Nanobody edits against a Pseudomonadota glutathione S-transferase

Target, glutathione S-transferase from Pseudomonadota: MKFYYSPGSRSSTVLWMLEEVGAPYDIELINLKAGAQRSPEYLAINPMGKVPAIAHNGAVVTETAAICCYLADAFPHAGLAPAIGDPLRGPYLKWLFYAPSCIEPAMIENAANIELTPRGMTGWGSYDRVMATLRGAVGKASPYLLGERFTTADVVIGATLRFGMSFKTIPELPEFVAYAERLEERPALQRQIAIEADYARQITG

Starting nanobody, numbered sequentially along its chain: QVQLVESGGGLVQAGGSLRLSCAASGSFSSFYYMGWYRQAPGKQRELVAAIIGRKRTKYADSVKGRFTLSRDNAKNTVYLQMNSLKPEDTAVYYCNVIVGGVYWGQGTQVTVSS

Here is the predicted structure of the unmutated complex.
Amino acid sequence: MKFYYSPGSRSSTVLWMLEEVGAPYDIELINLKAGAQRSPEYLAINPMGKVPAIAHNGAVVTETAAICCYLADAFPHAGLAPAIGDPLRGPYLKWLFYAPSCIEPAMIENAANIELTPRGMTGWGSYDRVMATLRGAVGKASPYLLGERFTTADVVIGATLRFGMSFKTIPELPEFVAYAERLEERPALQRQIAIEADYARQITG
Amino acid sequence: QVQLVESGGGLVQAGGSLRLSCAASGSFSSFYYMGWYRQAPGKQRELVAAIIGRKRTKYADSVKGRFTLSRDNAKNTVYLQMNSLKPEDTAVYYCNVIVGGVYWGQGTQVTVSS
Repeated sequence: MKFYYSPGSRSSTVLWMLEEVGAPYDIELINLKAGAQRSPEYLAINPMGKVPAIAHNGAVVTETAAICCYLADAFPHAGLAPAIGDPLRGPYLKWLFYAPSCIEPAMIENAANIELTPRGMTGWGSYDRVMATLRGAVGKASPYLLGERFTTADVVIGATLRFGMSFKTIPELPEFVAYAERLEERPALQRQIAIEADYARQITG
Repeated sequence: QVQLVESGGGLVQAGGSLRLSCAASGSFSSFYYMGWYRQAPGKQRELVAAIIGRKRTKYADSVKGRFTLSRDNAKNTVYLQMNSLKPEDTAVYYCNVIVGGVYWGQGTQVTVSS
């Protein structure tokens, strides 16, 4: 499996997911500062000129949450997804879509100081509604979003919260901090951070 | 964008102390990763100490017990307290932050005389 990666980007979420899955992968480092994502070679792989992307079994998969969903289902022995038909499958999928379709747009609208109207056109409702929804769900995590079992939902939502809190696009609420700190005890996340630091050292200036 | 300003370097006698600062500017206040690195002439840049996530710290074996990381979130500043300094600690010290990209400071010289 080829993994197109840049340190400190949304591709860090897929790096964490790969460490949780335990599948072998080869990193292709894409230097975003140097504009490598806009090279003809990379645009032939992903015409959006974005990371992450993976190449697996003759297919290119893009979109962070879609890649994470694909990896959980492609490597079912890792136990990172409820089975089709499991009562938790619906809530699981909801969280995978909630990050890119509700959390990210709400963060961007809030950070840009833009109020999109009419409000009925926005699928996420409002920033305050999204933050309240997250606070409620994360506050009930025991220890994870879907209960005792760690899933891809925790990877996608956890990475979004850690990134958003770093940029002040998500507030450092006690429930969010406690959840992020629990996730940071996972060996796979600790490995992800270490691997990222090693690649970041190779990108000087 | 993020800018990093290191300070606190200088000349000190062996056994002395220095406190390095890394102040970050930009629209963020937390780091998942902040590392202090050092590079002596003719050598590769090596990890000295890092803040990993919200609670974890990591130190190179050569500095454990002598160097301490701390953070002031109100000032967006990370400190490296360096005690019991040795001539082999002489290097340019660099701050590295990973947040929405990879950022390096310009470096601050630390010189420890015997």

Every structure and every effect on binding described here is predicted by computation, not measured.

1. The first candidate applies F28L+Y32R+I98V to the starting design, the initial reference. In CDR1, F28 rests against target F167 and Y32 grazes target R162 and S166; in CDR3, I98 covers target E196, A197 and A200. The combination is predicted to be harmful and is dropped. The pose shifts, L28 finds no steady partner, and V98 keeps only target A197. R32 hydrogen-bonds to target S166 and the R162 backbone, but sits near that arginine's positive charge. Repulsion and reduced packing may both contribute.

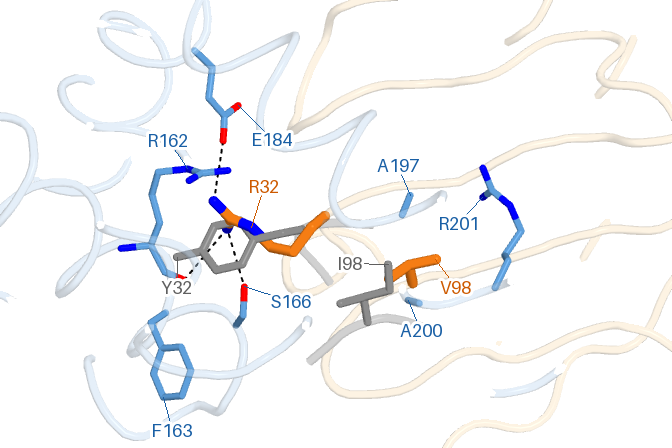
Y32R and I98V near target R162, S166, A197 and A200, with old side chains gray, new ones orange and target residues blue. In every panel, a dashed line is a polar contact in that particular model; the description keeps to bonds found in a majority of the models.

2. Next comes S30Q+G101A+Y103F. S30 in CDR1 hydrogen-bonds to target E172. In CDR3, G101 forms a backbone hydrogen bond with target G8, and Y103 brushes target K33. The modelled interaction gets much weaker, so the reference stands. Both hydrogen bonds disappear, and F103 has no lasting contact. Even a methyl group at 101 may disturb the close approach of the backbones.

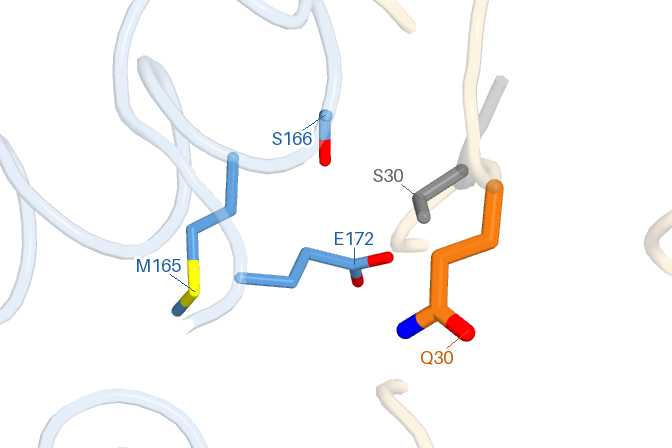
S30Q with target M165, S166 and E172.

3. In Y32L+Y33A+G100S, the edited residues are Y32, at the fringe of target R162 and S166; Y33 in CDR1, against target A197; and G100 in CDR3, bonded backbone to backbone with target G8. This set is predicted to be very harmful and is discarded. The candidate cannot be placed reliably, so no new contacts are available to explain the result.

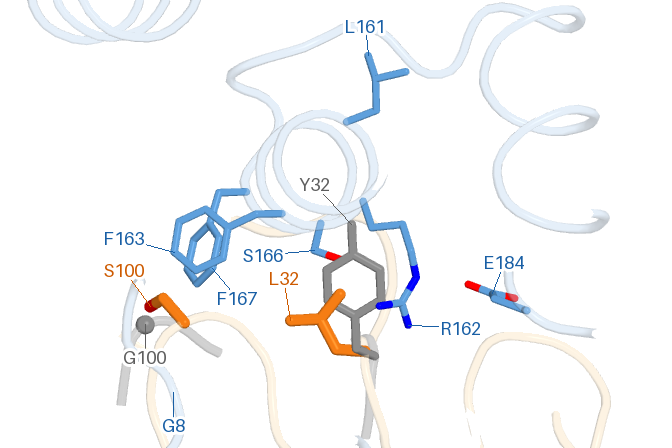
Y32L and G100S near target G8, R162, S166 and F167.

4. S27Q+S30H+Y103D alters the slight contact of CDR1 residue S27 with target F167, the S30 bond to target E172, and the light touch of Y103 on target K33. The edits are predicted to be helpful, and this candidate becomes the reference. D103 forms a salt bridge with target K33, H30 lies against target S166 and bonds to it through the backbone, and Q27 stays peripheral. The new charge pair is a plausible contributor, though it is not tested alone.

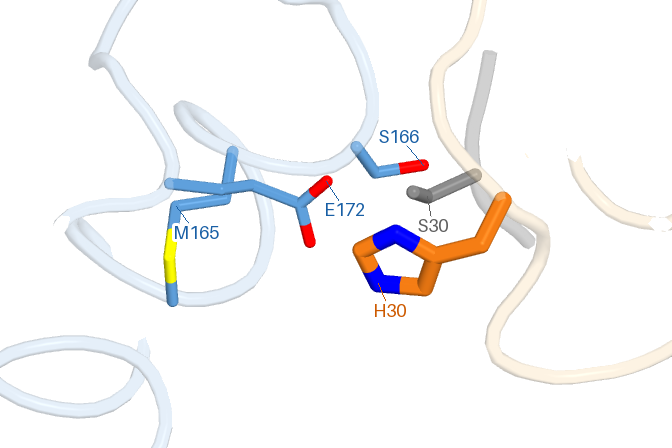
S30H with target M165, S166 and E172.

5. I98G+V102L changes two hydrophobic CDR3 residues. I98 contacts target P7, E196, A197 and A200, while V102 meets target P7 and A200 and makes a backbone hydrogen bond to target K33. The modelled interaction gets far weaker, and neither edit is kept. G98 hardly reaches the target, L102 has no stable contact, and the binder's backbone bonds to target G8 vanish. The original side chains probably seat the whole loop.

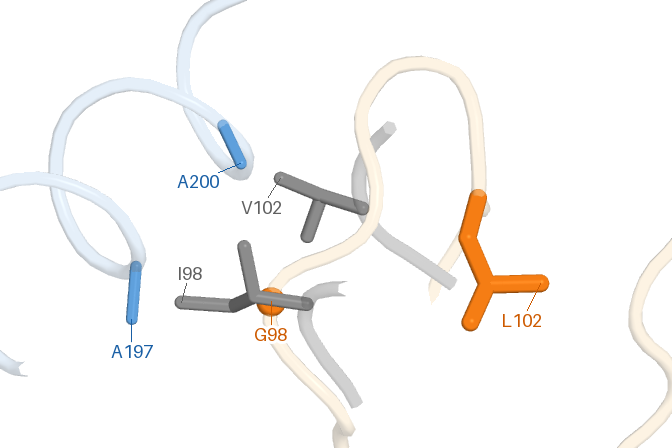
I98G and V102L near target A197 and A200, with the old binder laid onto the new pose.

6. The following candidate is Y32F+R56N. In this reference, Y32 lies against target R162, S166 and E184, and R56 in CDR2 against target Q190. The pair is predicted to be harmful and is set aside. F32 trades target E184 for F163, and the shorter N56 only skims target E184 and Q190. Reduced reach at 56 or the missing hydroxyl at 32 could be responsible.

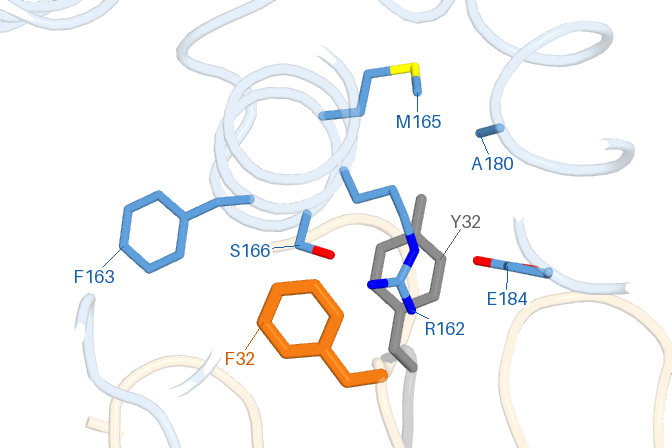
Y32F with target R162, F163, S166 and E184.

7. I98Y+G101W puts aromatic rings in place of I98, which spans target P7 and the helix around A197, and G101, the backbone partner of target G8. The modelled interaction weakens greatly, leaving the reference in place. Y98 hydrogen-bonds to target G8 and E196. W101 gives up the G8 bond and leans on target F167, which binder F28 no longer contacts. The added bulk seems to disrupt more than it supplies.

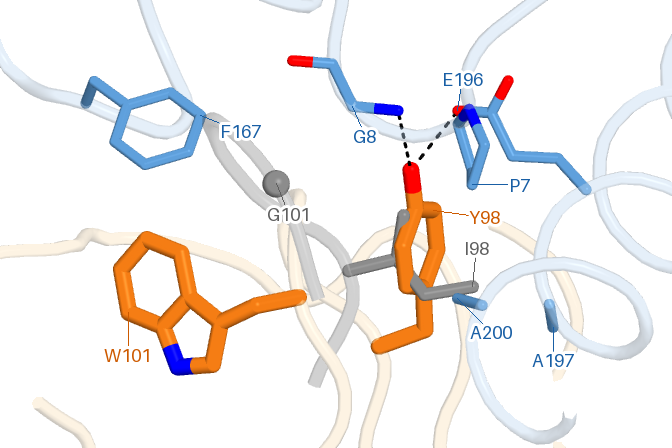
I98Y and G101W with target P7, G8, F167, E196, A197 and A200.

8. F28E+G101L replaces the ring lying on target F167 and, again, the glycine bonded to target G8. It is predicted to be strongly harmful and is not adopted. E28 moves to target K168, L101 turns to target K33, and binder S29 loses its contacts with target M165, S166 and K168. Small, aromatic and aliphatic replacements at 101 have all lost the G8 bond, suggesting that this spot needs glycine.

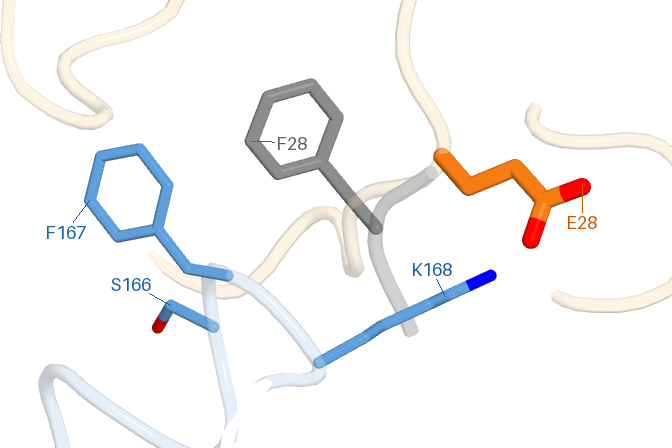
F28E with target S166, F167 and K168.

9. Y33E+I52V+G53R edits the residues around target I193. Y33 contacts it and target A197, I52 in CDR2 rests on it, and G53 grazes it and target E184. The modelled interaction gets much weaker, and the reference is retained. No dependable structure of the complex emerges. Placing charges beside a nonpolar patch may be costly, but there are no contacts to confirm this.

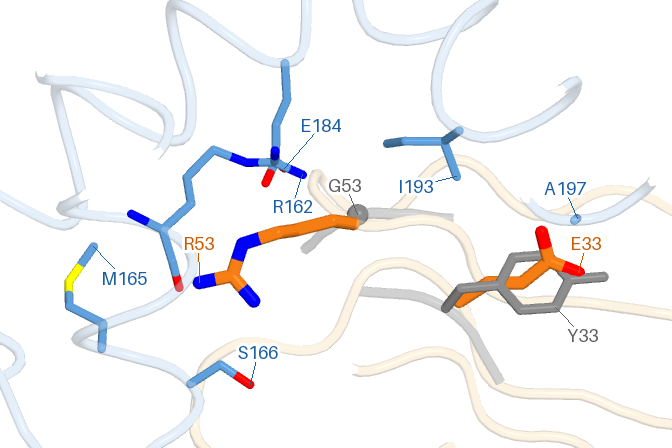
G53R and Y33E near target E184, I193 and A197, with the variant laid onto the earlier design's pose.

10. F28W+R54S enlarges the ring on target F167 and shortens R54 in CDR2, which forms a salt bridge with target E172, lies along target V177, E181 and E184, and bonds to E184 through its backbone. The pair is predicted to be harmless but brings no gain, so the reference stays. W28 only brushes target S166 and K168. S54 keeps the backbone bond and adds a side-chain bond to target E184, which may offset the lost salt bridge and packing.

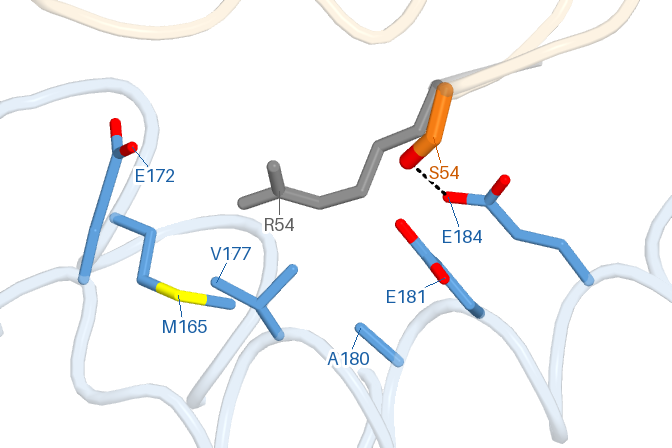
R54S with target E172, V177, E181 and E184.

11. Q27S+K55R restores serine at 27, where glutamine skims target F167 and K168, and replaces K55 in CDR2, the salt-bridge partner of target E181. The modelled interaction gets stronger, and both edits are carried forward. S27 hydrogen-bonds to target K168, R55 preserves the E181 bridge, and binder R56 gains a bridge to target E185. Arginine's broad charged group plausibly suits this acidic helix, although the bond at 27 may matter too.

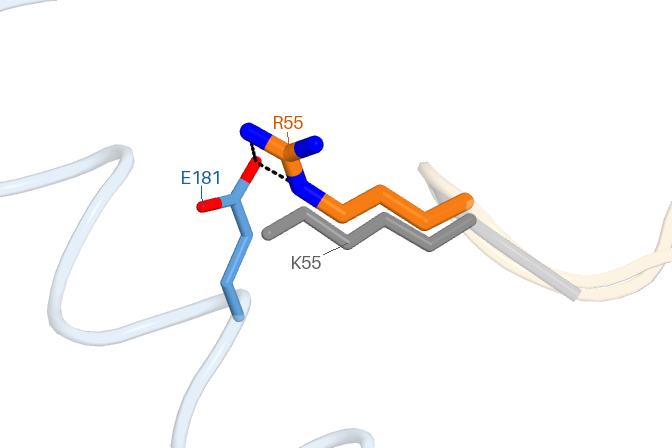
K55R with target E181.

12. H30S+R56F+V99I touches all three loops. H30 contacts target M165, S166 and E172; R56 pairs with target E185 and lies on target Q190; V99 rests on target F167. The set is predicted to be harmful and is dropped. S30 scarcely reaches target E172, F56 sits against the acidic target E184 and E185, and I99 keeps F167. Binder D103 also loses its bridge to target K33. The loss of these charge pairs may explain the decline.

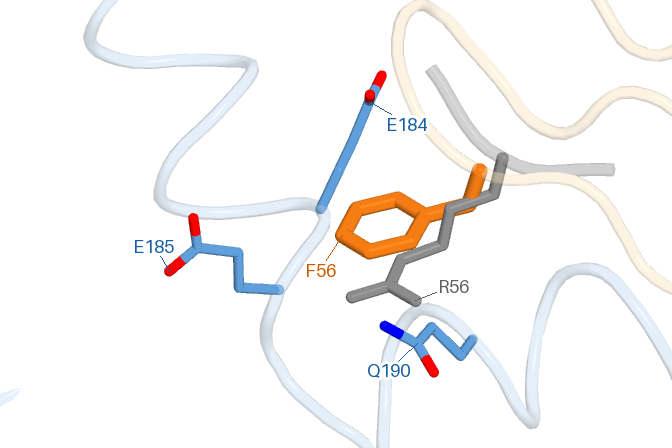
R56F with target E184, E185 and Q190.

13. R55H+D103Q edits the salt-bridge partners of target E181 and K33, respectively. The modelled interaction gets weaker, so the reference keeps both charges. H55 still hydrogen-bonds to target E181, Q103 makes only glancing contact with target K33, and binder R56 loses its bridge to target E185. Largely neutral polar groups appear to be poor substitutes for at least one of these charges.

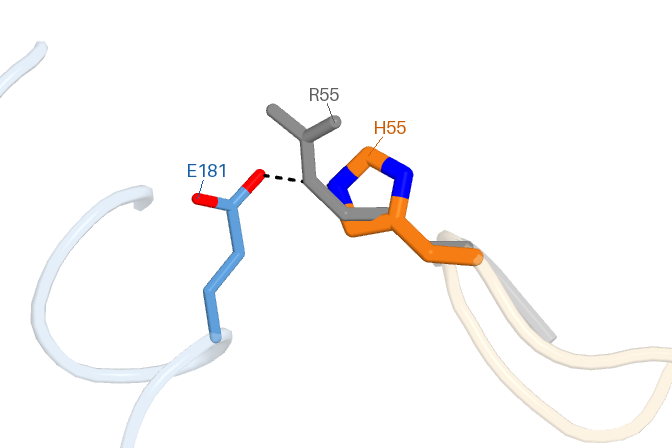
R55H with target E181.

14. The next candidate carries H30S+Y33F+I52A. H30 engages target M165, S166 and E172, Y33 rests on target A197, and I52 on target I193. Together the edits are predicted to be helpful, and they define a new reference. F33 covers both target I193 and A197 as A52 recedes, and S30 hydrogen-bonds to target E172. Binder F31 gains contact with target M165 and V177, while binder F28 leaves target F167. Better nonpolar packing is a likely reason, though no edit is isolated.

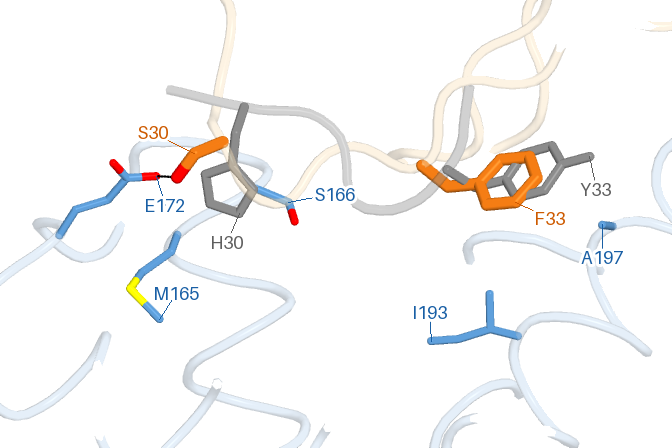
H30S and Y33F with target M165, S166, E172, I193 and A197.

15. F28N+F33I removes two CDR1 rings: F28, now just grazing target K168, and F33, lying across target I193 and A197. The modelled interaction gets far weaker, and the candidate is discarded. N28 rests on target K168, while I33 retains target I193 but loses A197. A branched side chain may cover this patch less well than a flat ring.

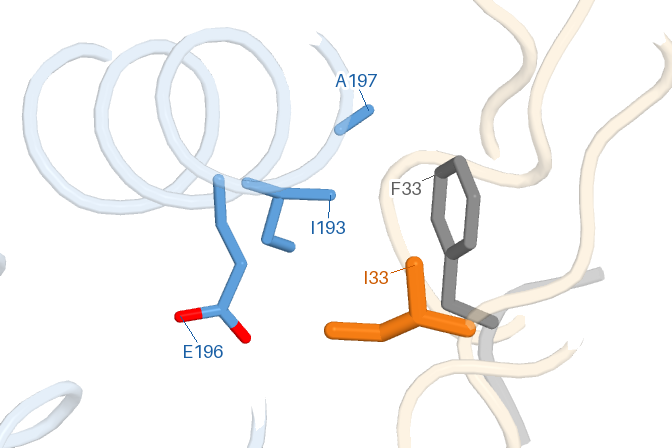
F33I with target I193, E196 and A197.

16. S29L+F31L+F33Y is confined to CDR1. S29 contacts target S166, F31 nestles against target M165, V177 and A180 with a backbone bond to S166, and F33 covers target I193 and A197. The change is predicted to be very harmful, and the reference holds. L29 makes only slight contact, L31 has no steady partner, and Y33 instead hydrogen-bonds to target R162 and E184. Those bonds apparently cannot repay the loss of both nonpolar patches.

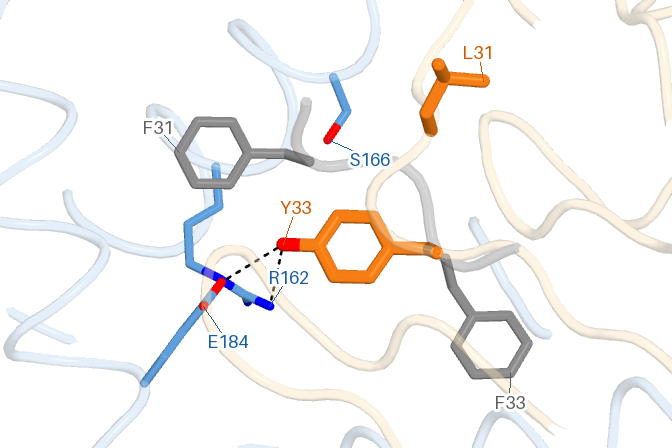
F31L and F33Y near target R162, S166 and E184, with the old binder laid onto the new pose.

17. Y32A+R56F replaces Y32, which lies on target S166, and R56, which bridges to target E185 and contacts target Q190. The modelled interaction gets stronger, making this the reference. F56 now settles on target Q190, I193 and A194, A32 hardly touches the target, and binder S29 regains its backbone bond to target S166. In candidate 12, the same phenylalanine faced glutamates. The intervening I52A edit may have opened room beside target I193, although Y32A could also account for the gain.

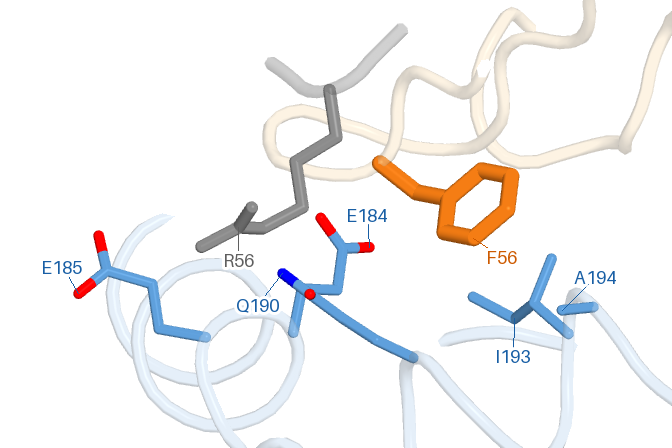
R56F with target E184, E185, Q190, I193 and A194.

18. F28Q+I98L+D103S changes F28, at the edge of target S166 and K168; I98, against target E196 and A200; and D103, paired with target K33. It is predicted to be harmful and is not kept. Q28 remains peripheral and L98 keeps the same partners, but S103 has no stable contact, and binder S29 loses its backbone bond to target S166. The missing salt bridge is a likely contributor, consistent with candidate 13.

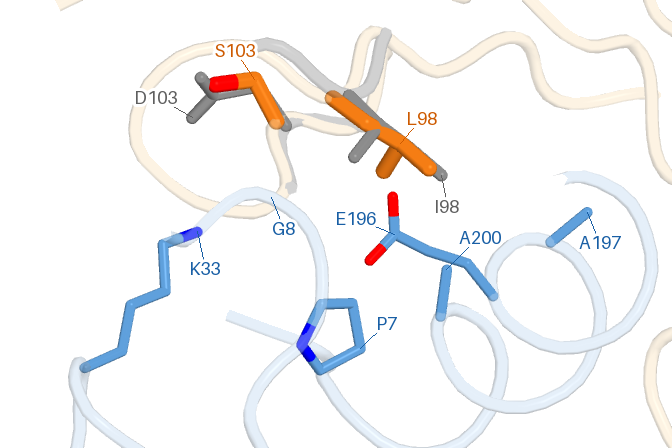
I98L and D103S with target K33, E196, A197 and A200.

The best design overall is candidate 17, which differs from the start by Y32A+Y33F+I52A+K55R+R56F+Y103D. Its interface is modelled with confidence, and its predicted interaction is far stronger than that of the starting design.

Final nanobody: QVQLVESGGGLVQAGGSLRLSCAASGSFSSFAFMGWYRQAPGKQRELVAAIAGRRFTKYADSVKGRFTLSRDNAKNTVYLQMNSLKPEDTAVYYCNVIVGGVDWGQGTQVTVSS

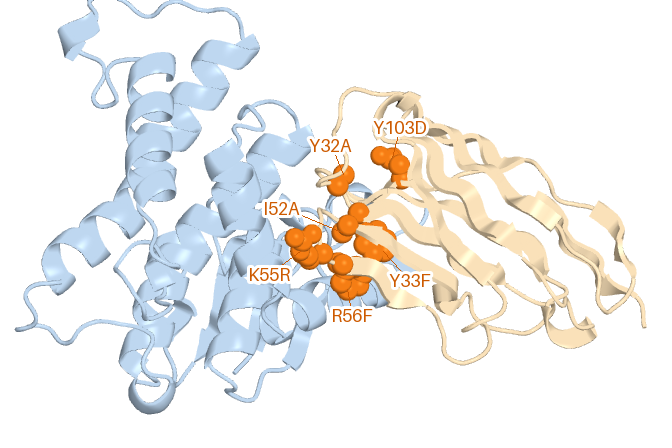
The whole final complex, with the target pale blue, the binder pale orange and side chains that differ from the start as orange spheres.

The predictions favor aromatic side chains on two largely nonpolar target patches: binder F31 on M165, V177 and A180, and binder F33 and F56 around I193, A194 and A197. The F56 fit appears in a design with alanines at 32 and 52. At the charged sites, they favor arginine at 55 facing target E181 and E185, and aspartate at 103 facing target K33. Binder R54 pairs with target E172, but serine is tolerated there alongside F28W.

In CDR3, the models favor glycines at 100 and 101 for backbone bonds to target G8, flanked by the β-branched I98, V99 and V102, which together contact target P7, F167, E196 and A200. Binder S29 holds the target backbone at M165 and S166, and framework residues Y37, R45 and W104 engage the target's C-terminal stretch around R201.

Changes to avoid, according to these predictions, include adding a side chain at 101, replacing I98, neutralizing 55 or 103, and removing the ring at 28, 31 or 33. Because every candidate combines edits, these preferences are inferences, firmest where several candidates agree.